User: How does a nanobody grip a surface where oily leucines and aromatic rings sit among charged side chains? That is the problem at this site on a bacterial protein, Activator of Hsp90 ATPase homolog 1-like protein.

Target: MTQEINKTVTISSPVSRVWEVLTNPELIKRWMLDTEINVTTDWQIGSSIIFKGSLEWTDFENKGTILQFEPEKIFQYNYWSTLSGLSDIPGNYIIVGFVLRPIAKQTALTLTLSNITDEITYKHLDFYWTVTLDVFKKLCES

Starting nanobody: DVQLQASGGGSVQAGGSLRLSCVASQNISIFSVLGWYRQVPGSQRERVALIILGVIQYAGSVEGRFTISRDNAKNSIYLQMNNLKPEDSAVYYCRARNFGDYWGQGTQVTVSS

Co-folded model of the target and the binder:
């Protein structure tokens, strides 16, 4: 049985700025984790997307495939993490989706995570994304 | 602002046990790095037991003897230290980090032979 996370934040910034912060690797380094993250992808549906980083004792890699990519509207990918403790098989890939909706001069960003198969991972991602979306929002609004 | 209060240190004989506690002023689940470091005078602070992005890892010198745990309801992390050795003597610091970097004041552990 899998669990889902769904979070929406309203960002006082136009959708073009929010999209830039979401998809520009140099800006991703500033919000995704408080260590340097290297992002490698062609930004196309079906291409790989790989996030690599290092935090204390831990080097990690999140790798997967871009599932949806519509500029300023939808960015969705799946991934498997070296931190997961799960086998690298398709059934263990988590799906991450960002949907942007402009609201006047603001943007509503909805984050969805699905295919989360264990409670420990669910609780970690739920708390991680609560904090990370706040950092993301502040960066967009700066 | 996050405040961390460490406690539970003391003096024990080699082979003994101690349990360290660290209470945070905020929800500990928001931190990307959470755990325990130690420092002997004249040396750099070294990593002991950490929860990194939800994954528990130990320094090799303490693995099998020390156990880190957390209680989210009490905003607390713990370090159970078993089979203590004189080389475990140090000031132990708890740490919480996620874009901010917060340290407890330290608690002295002294292990005599």
């Amino acid at each position: 049985m899998t669990q889902e996370i769904n979070k929406t934040v309203t960002i006082s910034s136009p959708v073009s700025r929010v999209w830039e912060v979401l998809t520009n690797p140099e800006l991703i380094k500033r919000w995704m984790l408080d260590t340097e993250i290297n992002v490698t992808t062609d930004w196309q549906i079906g291409s790989s997307i790989i996030f690599k980083g290092s935090l204390e004792w831990t080097d990690f890699e999140n790798k997967g495939t871009i599932l949806q990519f519509e500029p300023e509207k939808i960015f969705q990918y799946n991934y498997w993490s070296t931190l997961s403790g799960l086998s690298d098989i398709p059934g263990n890939y988590i799906i991450v989706g960002f949907v942007l909706r402009p609201i006047a001069k603001q943007t509503a960003l909805t984050l969805t995570l699905s295919n989360i198969t264990d409670e420990i991972t669910y609780k970690h991602l739920d708390f991680y994304w609560t904090v990370t979306l706040d950092v993301f929002k502040k960066l967009c609004e700066s | 602002d996050v405040q961390l209060q460490a406690s539970g240190g003391g003096s024990v004989q080699a082979g003994g046990s101690l349990r360290l506690s660290c209470v945070a002023s905020q929800n500990i689940s928001i931190f990307s790095v959470l755990g325990w470091y130690r420092q002997v005078p004249g040396s750099q602070r070294e990593r002991v037991a950490l929860i990194i992005l939800g994954v528990i890892q130990y320094a090799g010198s303490v693995e099998g003897r020390f156990t880190i745990s957390r209680d989210n309801a009490k905003n607390s992390i713990y370090l159970q230290m078993n089979n203590l050795k004189p080389e475990d003597s140090a000031v132990y610091y708890c740490r919480a980090r996620n874009f901010g970097d917060y340290w407890g004041q330290g608690t002295q552990v002294t292990v005599s032979s």

Expert: It has to cover hydrophobic groups without leaving buried charges unpaired. The structures and binding effects here are all a model's plausible guesses, not measurements. Numbering is sequential along each chain, not by an antibody scheme. Each trial edits the reference, meaning the best binder so far, and is compared with it.

User: Binder L53, in CDR2, rests against target L33, L55, F60 and L83. Would L53Q hurt the binder's grip?

Expert: Yes, it is predicted to weaken binding. No reliable pose emerges, perhaps because this binder depends on leucine covering that hydrophobic cluster.

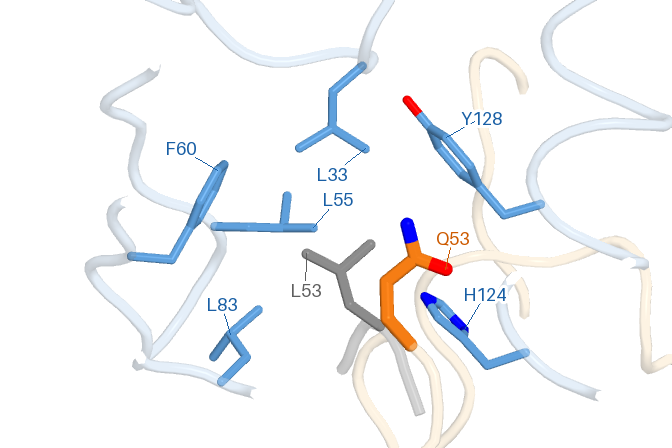
L53Q laid onto the earlier pose, with the old side chain gray, the new one orange and target residues, including L33, L55, F60 and L83, blue. Here and below, any dashes link polar atoms that lie close in one sampled model; only those that persist from model to model count as bonds in the text.

User: Binder R95, in CDR3, forms a salt bridge with target E56. What's R95K likely to do to binding?

Expert: Likely diminish it, and the binder's placement becomes uncertain. Lysine keeps the charge, so arginine's reach or forked tip may matter.

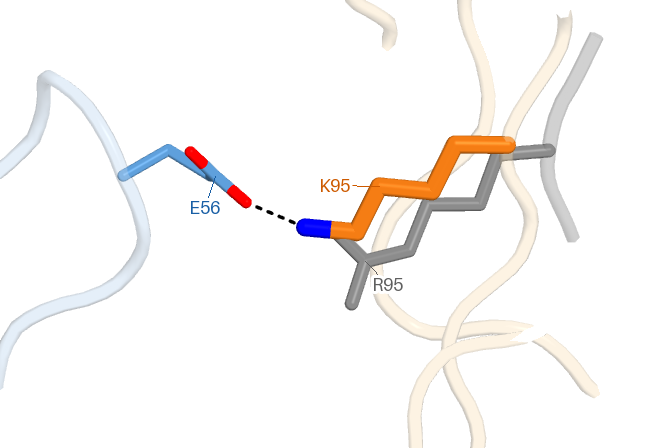
R95K beside target E56.

User: Binder I52, in CDR2, lies along target L55, E56, W57 and T58. What does I52Y do to the strength of the complex?

Expert: Weakens it, in the prediction. There are no dependable contacts to read, but tyrosine may be too bulky here.

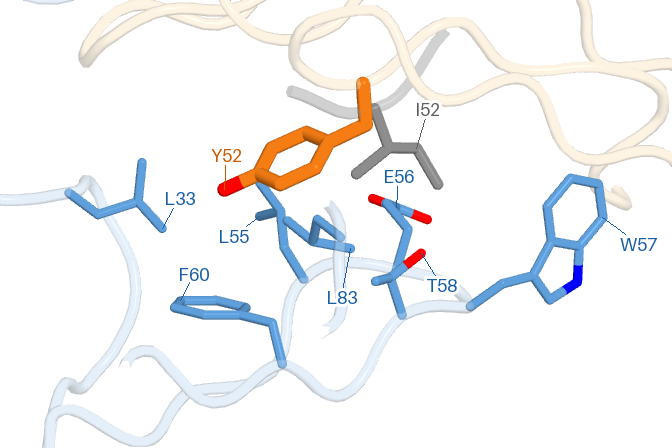
I52Y laid onto the earlier pose, near target L55, E56, W57 and T58.

User: Binder V33, in CDR1, touches target L55 and E56. What is the expected outcome of V33F?

Expert: Probably diminished binding. The model finds no convincing arrangement, possibly because the ring crowds a space that fits valine.

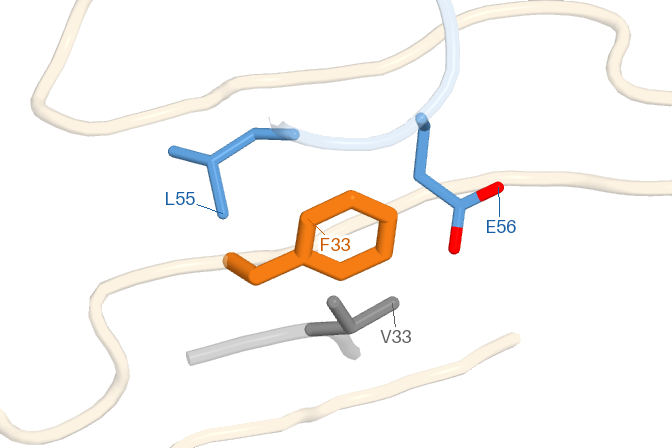
V33F beside target L55 and E56.

User: Binder L50, in CDR2, meets target E56 and W57. Will the target be bound less tightly after L50M?

Expert: Yes, less tightly, by prediction, so the starting design remains the reference. With the pose unresolved, contacts cannot explain the loss.

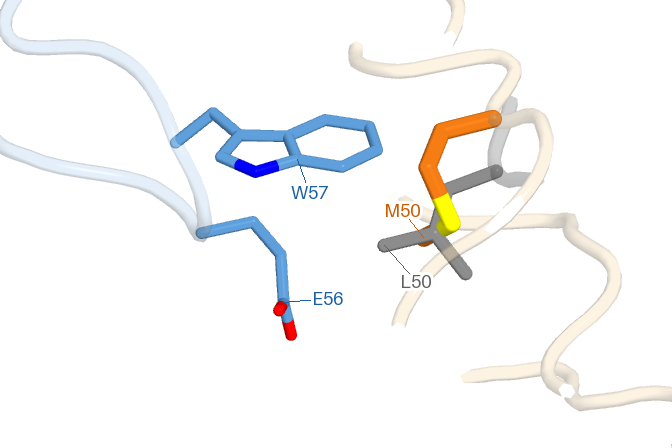
L50M beside target E56 and W57.

User: Binder S29, in CDR1, touches target F127. Would S29W hurt the grip?

Expert: No, it is predicted to improve it, and this becomes the reference. W29 spreads across K123, H124 and F127 on a target helix, while binder N27 also reaches F127. The broad ring probably covers surface that serine leaves exposed.

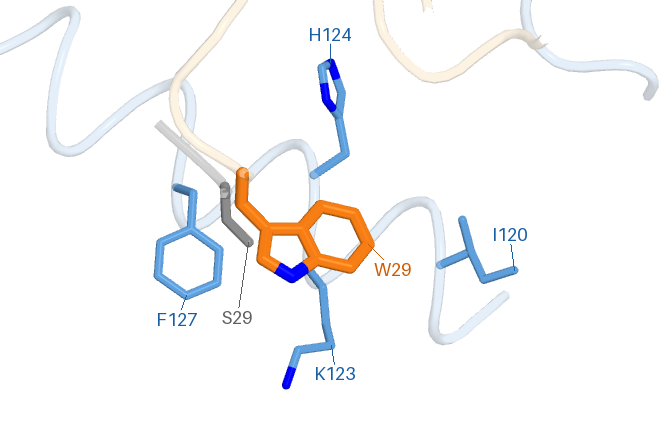
S29W with target I120, K123, H124 and F127.

User: With W29 in place, binder L53 still contacts target L33, L55, F60 and L83. What's L53Q likely to do here?

Expert: Likely enhance binding, and the edit is carried forward. Of those partners, Q53 keeps only L83. Binder I52 also meets target L83, and binder G54 forms a backbone-to-backbone hydrogen bond with it. Binder W29 trades its packing against target H124 and F127 for a backbone hydrogen bond to H124, and binder N27 leaves F127.

The same edit fares worse on the starting design, so W29 apparently allows a shifted seating in which glutamine is useful.

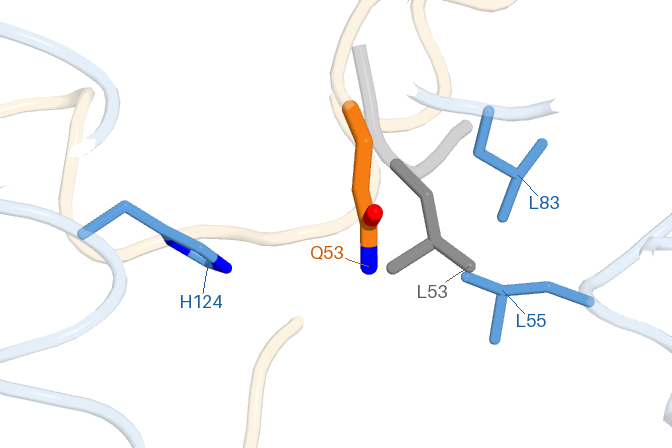
L53Q with the old binder laid onto the new pose, near target L55, L83 and H124.

User: Binder V55, in CDR2, leans on target L83. What does V55A do to the strength of the complex?

Expert: Weakens it greatly in the model, leaving no trustworthy pose. Alanine is probably too short to preserve that hydrophobic contact.

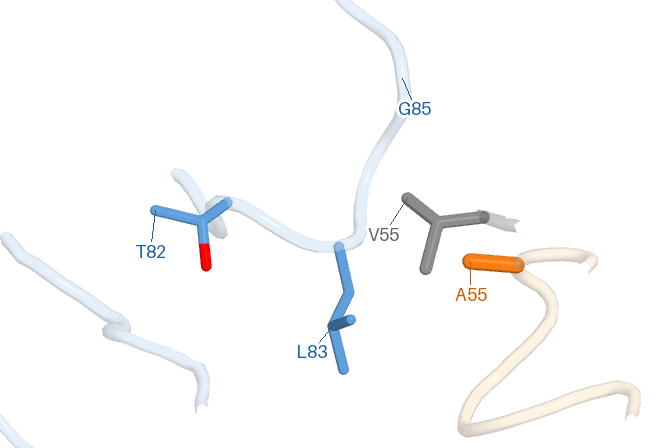
V55A with target T82, L83 and G85.

User: What is the expected outcome of L50W, replacing the binder leucine against target E56 and W57?

Expert: Probably much diminished binding. The binder has no clear placement, and the double ring may exceed the available room.

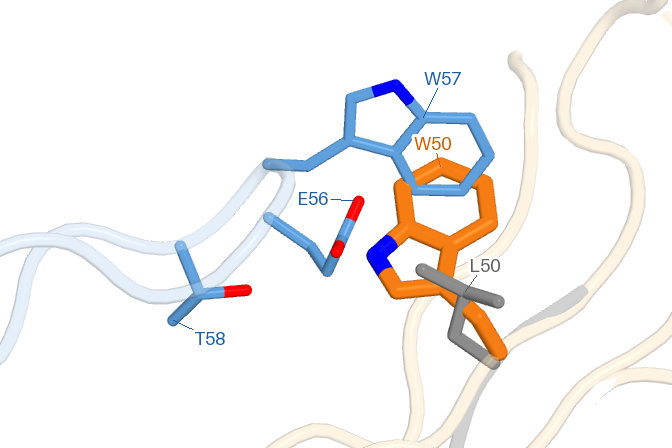
L50W laid onto the earlier pose, near target E56, W57 and T58.

User: Binder S32, in CDR1, only grazes target L55 and H124. Will the target be bound less tightly after S32D?

Expert: No, more tightly, the model predicts, and D32 joins the reference. It forms a hydrogen bond with target H124, while binder I52 gains contact with target T58. The carboxylate plausibly turns a glancing touch into a specific polar pairing.

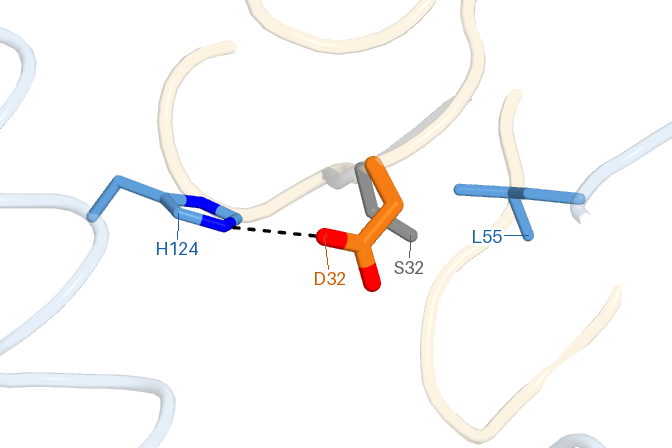
S32D beside target L55 and H124.

User: Binder I52 now sits against target L55, T58 and L83. Would I52L hurt the grip?

Expert: Yes, predicted binding falls sharply, with no reliable pose. These side chains are the same size, which suggests that branching close to the backbone matters.

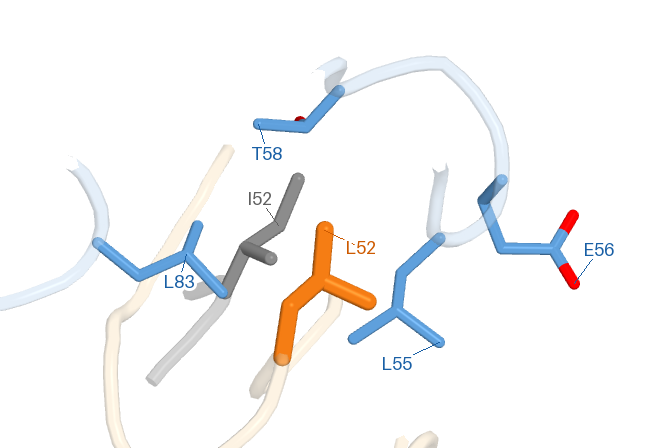
I52L with target L55, E56, T58 and L83.

User: Binder V33 currently touches target E56. What's V33I likely to do to binding?

Expert: Likely nothing much, so valine stays. I33 keeps that contact, although binder R97 loses its salt bridge to target E56. The position seems to accommodate one extra carbon.

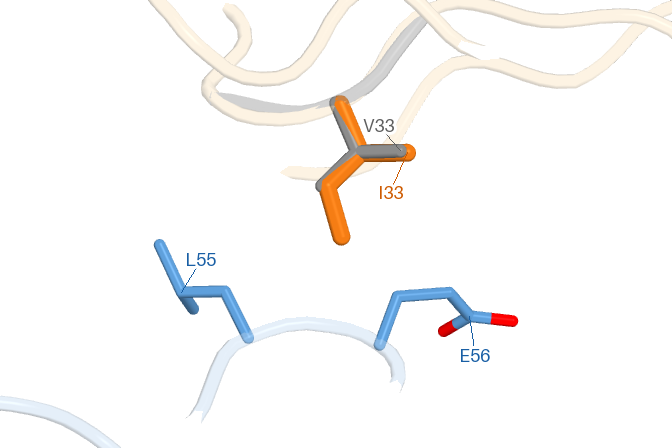
V33I beside target L55 and E56.

User: Binder N98, in CDR3, just brushes target D34 and F127. What does N98R do to the strength of the complex?

Expert: It is predicted to weaken it severely. The pose is uncertain, and asparagine's light contacts do not explain the drop. A long, charged side chain might crowd the interface or disturb the loop.

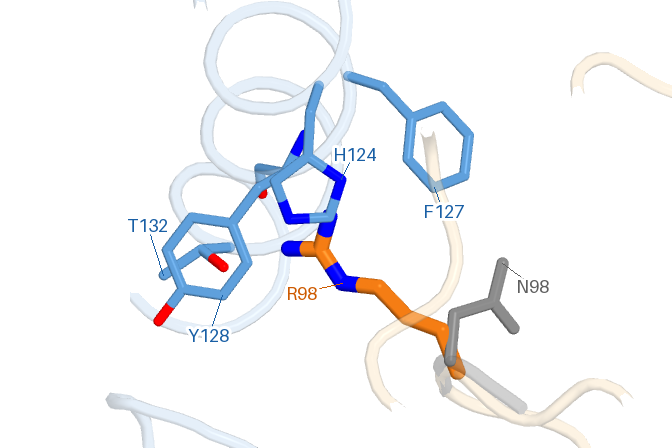
N98R laid onto the earlier pose, near target H124, F127, Y128 and T132.

User: Binder R97, in CDR3, makes salt bridges with target D34 and E56 and a hydrogen bond to the D34 backbone. What is the expected outcome of R97W?

Expert: Probably diminished binding. W97 lies against target D34 and L55, and binder L50 and Q57 gain contact with target W57. That packing apparently cannot repay the lost salt bridges and hydrogen bond.

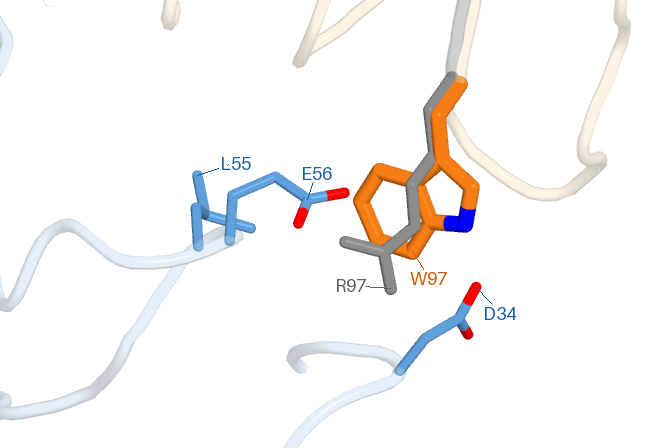
R97W with target D34, L55 and E56.

User: In the reference, binder L50 contacts only target E56. Will the target be bound less tightly after L50I?

Expert: No, about equally tightly in the prediction, so leucine stays. I50 touches the same residue, suggesting that branching matters little here.

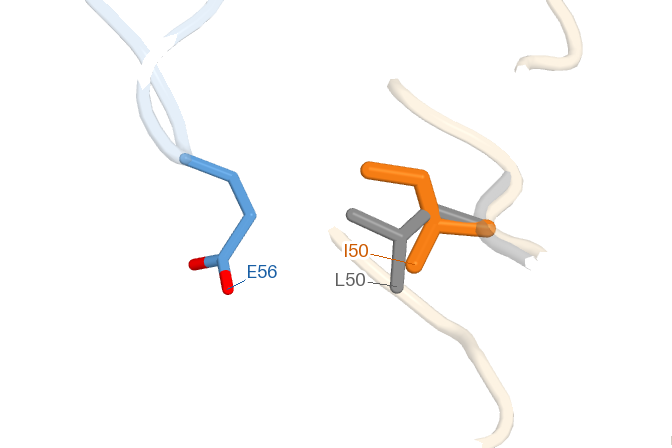
L50I beside target E56.

User: Binder Q57, in CDR2, rests on target T58 and forms a hydrogen bond with it. Would Q57K hurt the grip?

Expert: No, the modelled grip improves, and the edit is kept. Binder K57 leaves target T58 for target W57, which binder L50 now touches too. Lysine's long chain and positive tip both suit an aromatic ring, which may outweigh the lost hydrogen bond.

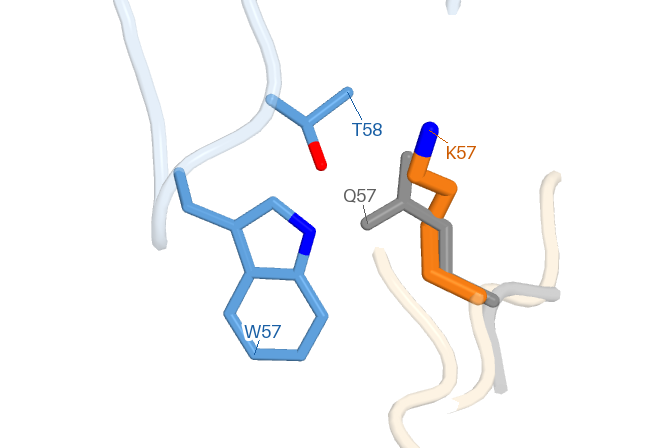
Q57K beside target W57 and T58.

User: With binder L50 against target E56 and W57, what's L50F likely to do to binding?

Expert: Likely nothing notable, and the reference stands. F50 keeps target W57 but loses E56, so contact between the rings may roughly compensate.

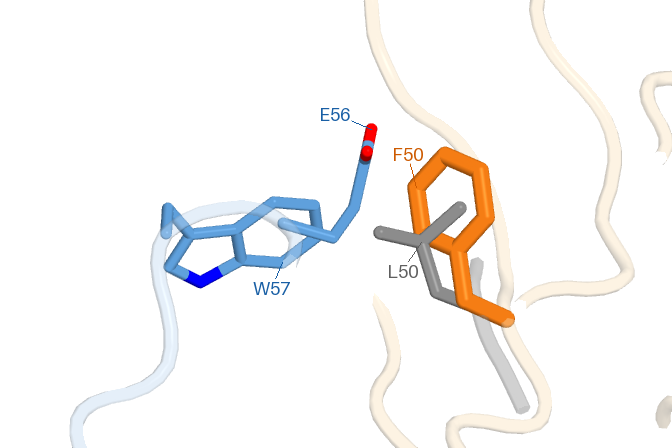
L50F beside target E56 and W57.

User: From that same leucine, touching target E56 and W57, what does L50M do to the strength of this complex?

Expert: Nothing notable is predicted, and leucine is retained. M50 preserves both contacts. Since this edit sets the starting design back, the intervening changes may have made the interface more tolerant.

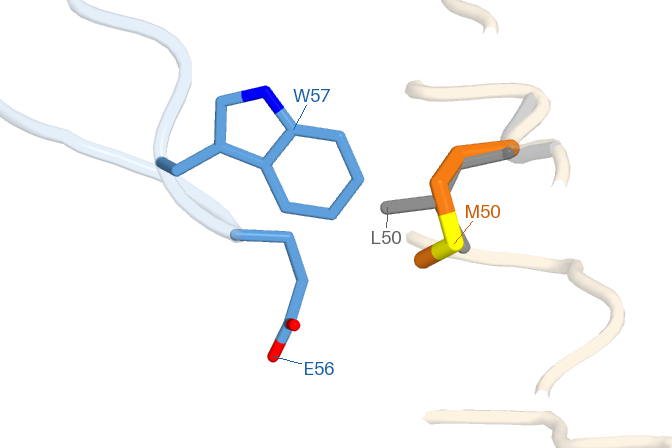
L50M with target E56 and W57.

User: Which design is best overall?

Expert: The one carrying S29W, S32D, L53Q and Q57K. It is predicted to bind far better than the start, with a confidently modelled interface.

Final nanobody: DVQLQASGGGSVQAGGSLRLSCVASQNIWIFDVLGWYRQVPGSQRERVALIIQGVIKYAGSVEGRFTISRDNAKNSIYLQMNNLKPEDSAVYYCRARNFGDYWGQGTQVTVSS

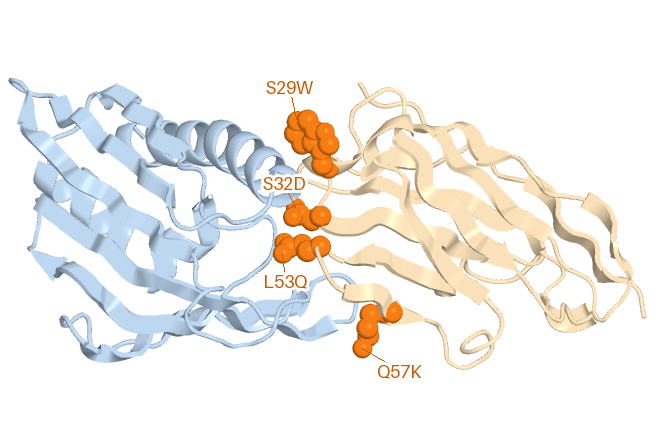
The whole final complex, with the target pale blue, the binder pale orange and side chains that differ from the start as orange spheres.

User: What does this target want from a binder?

Expert: The predictions favor arginines facing its acids, with binder R95 paired to target E56 and binder R97 to target D34 and E56. Along the target helix, they favor a large aromatic at binder position 29 and a hydrogen-bonding aspartate at 32. Binder I30 and F99 also cover that helix, though neither is varied.

Around target L55 and L83, they favor the binder's branched, hydrophobic I52 and V55, with glutamine at 53 once W29 is present. Target W57 appears to suit lysine at binder position 57 and a medium-sized hydrophobic residue at 50, where no tested replacement beats leucine. Binder position 33 accepts valine or isoleucine.

The binder edits to avoid, by these predictions, are those adding too much bulk (V33F, L50W, I52Y, N98R), trimming V55, moving the branch of I52, or replacing either paired arginine. An edit's value can also depend on its companions, so a verdict from one design may not transfer to the next.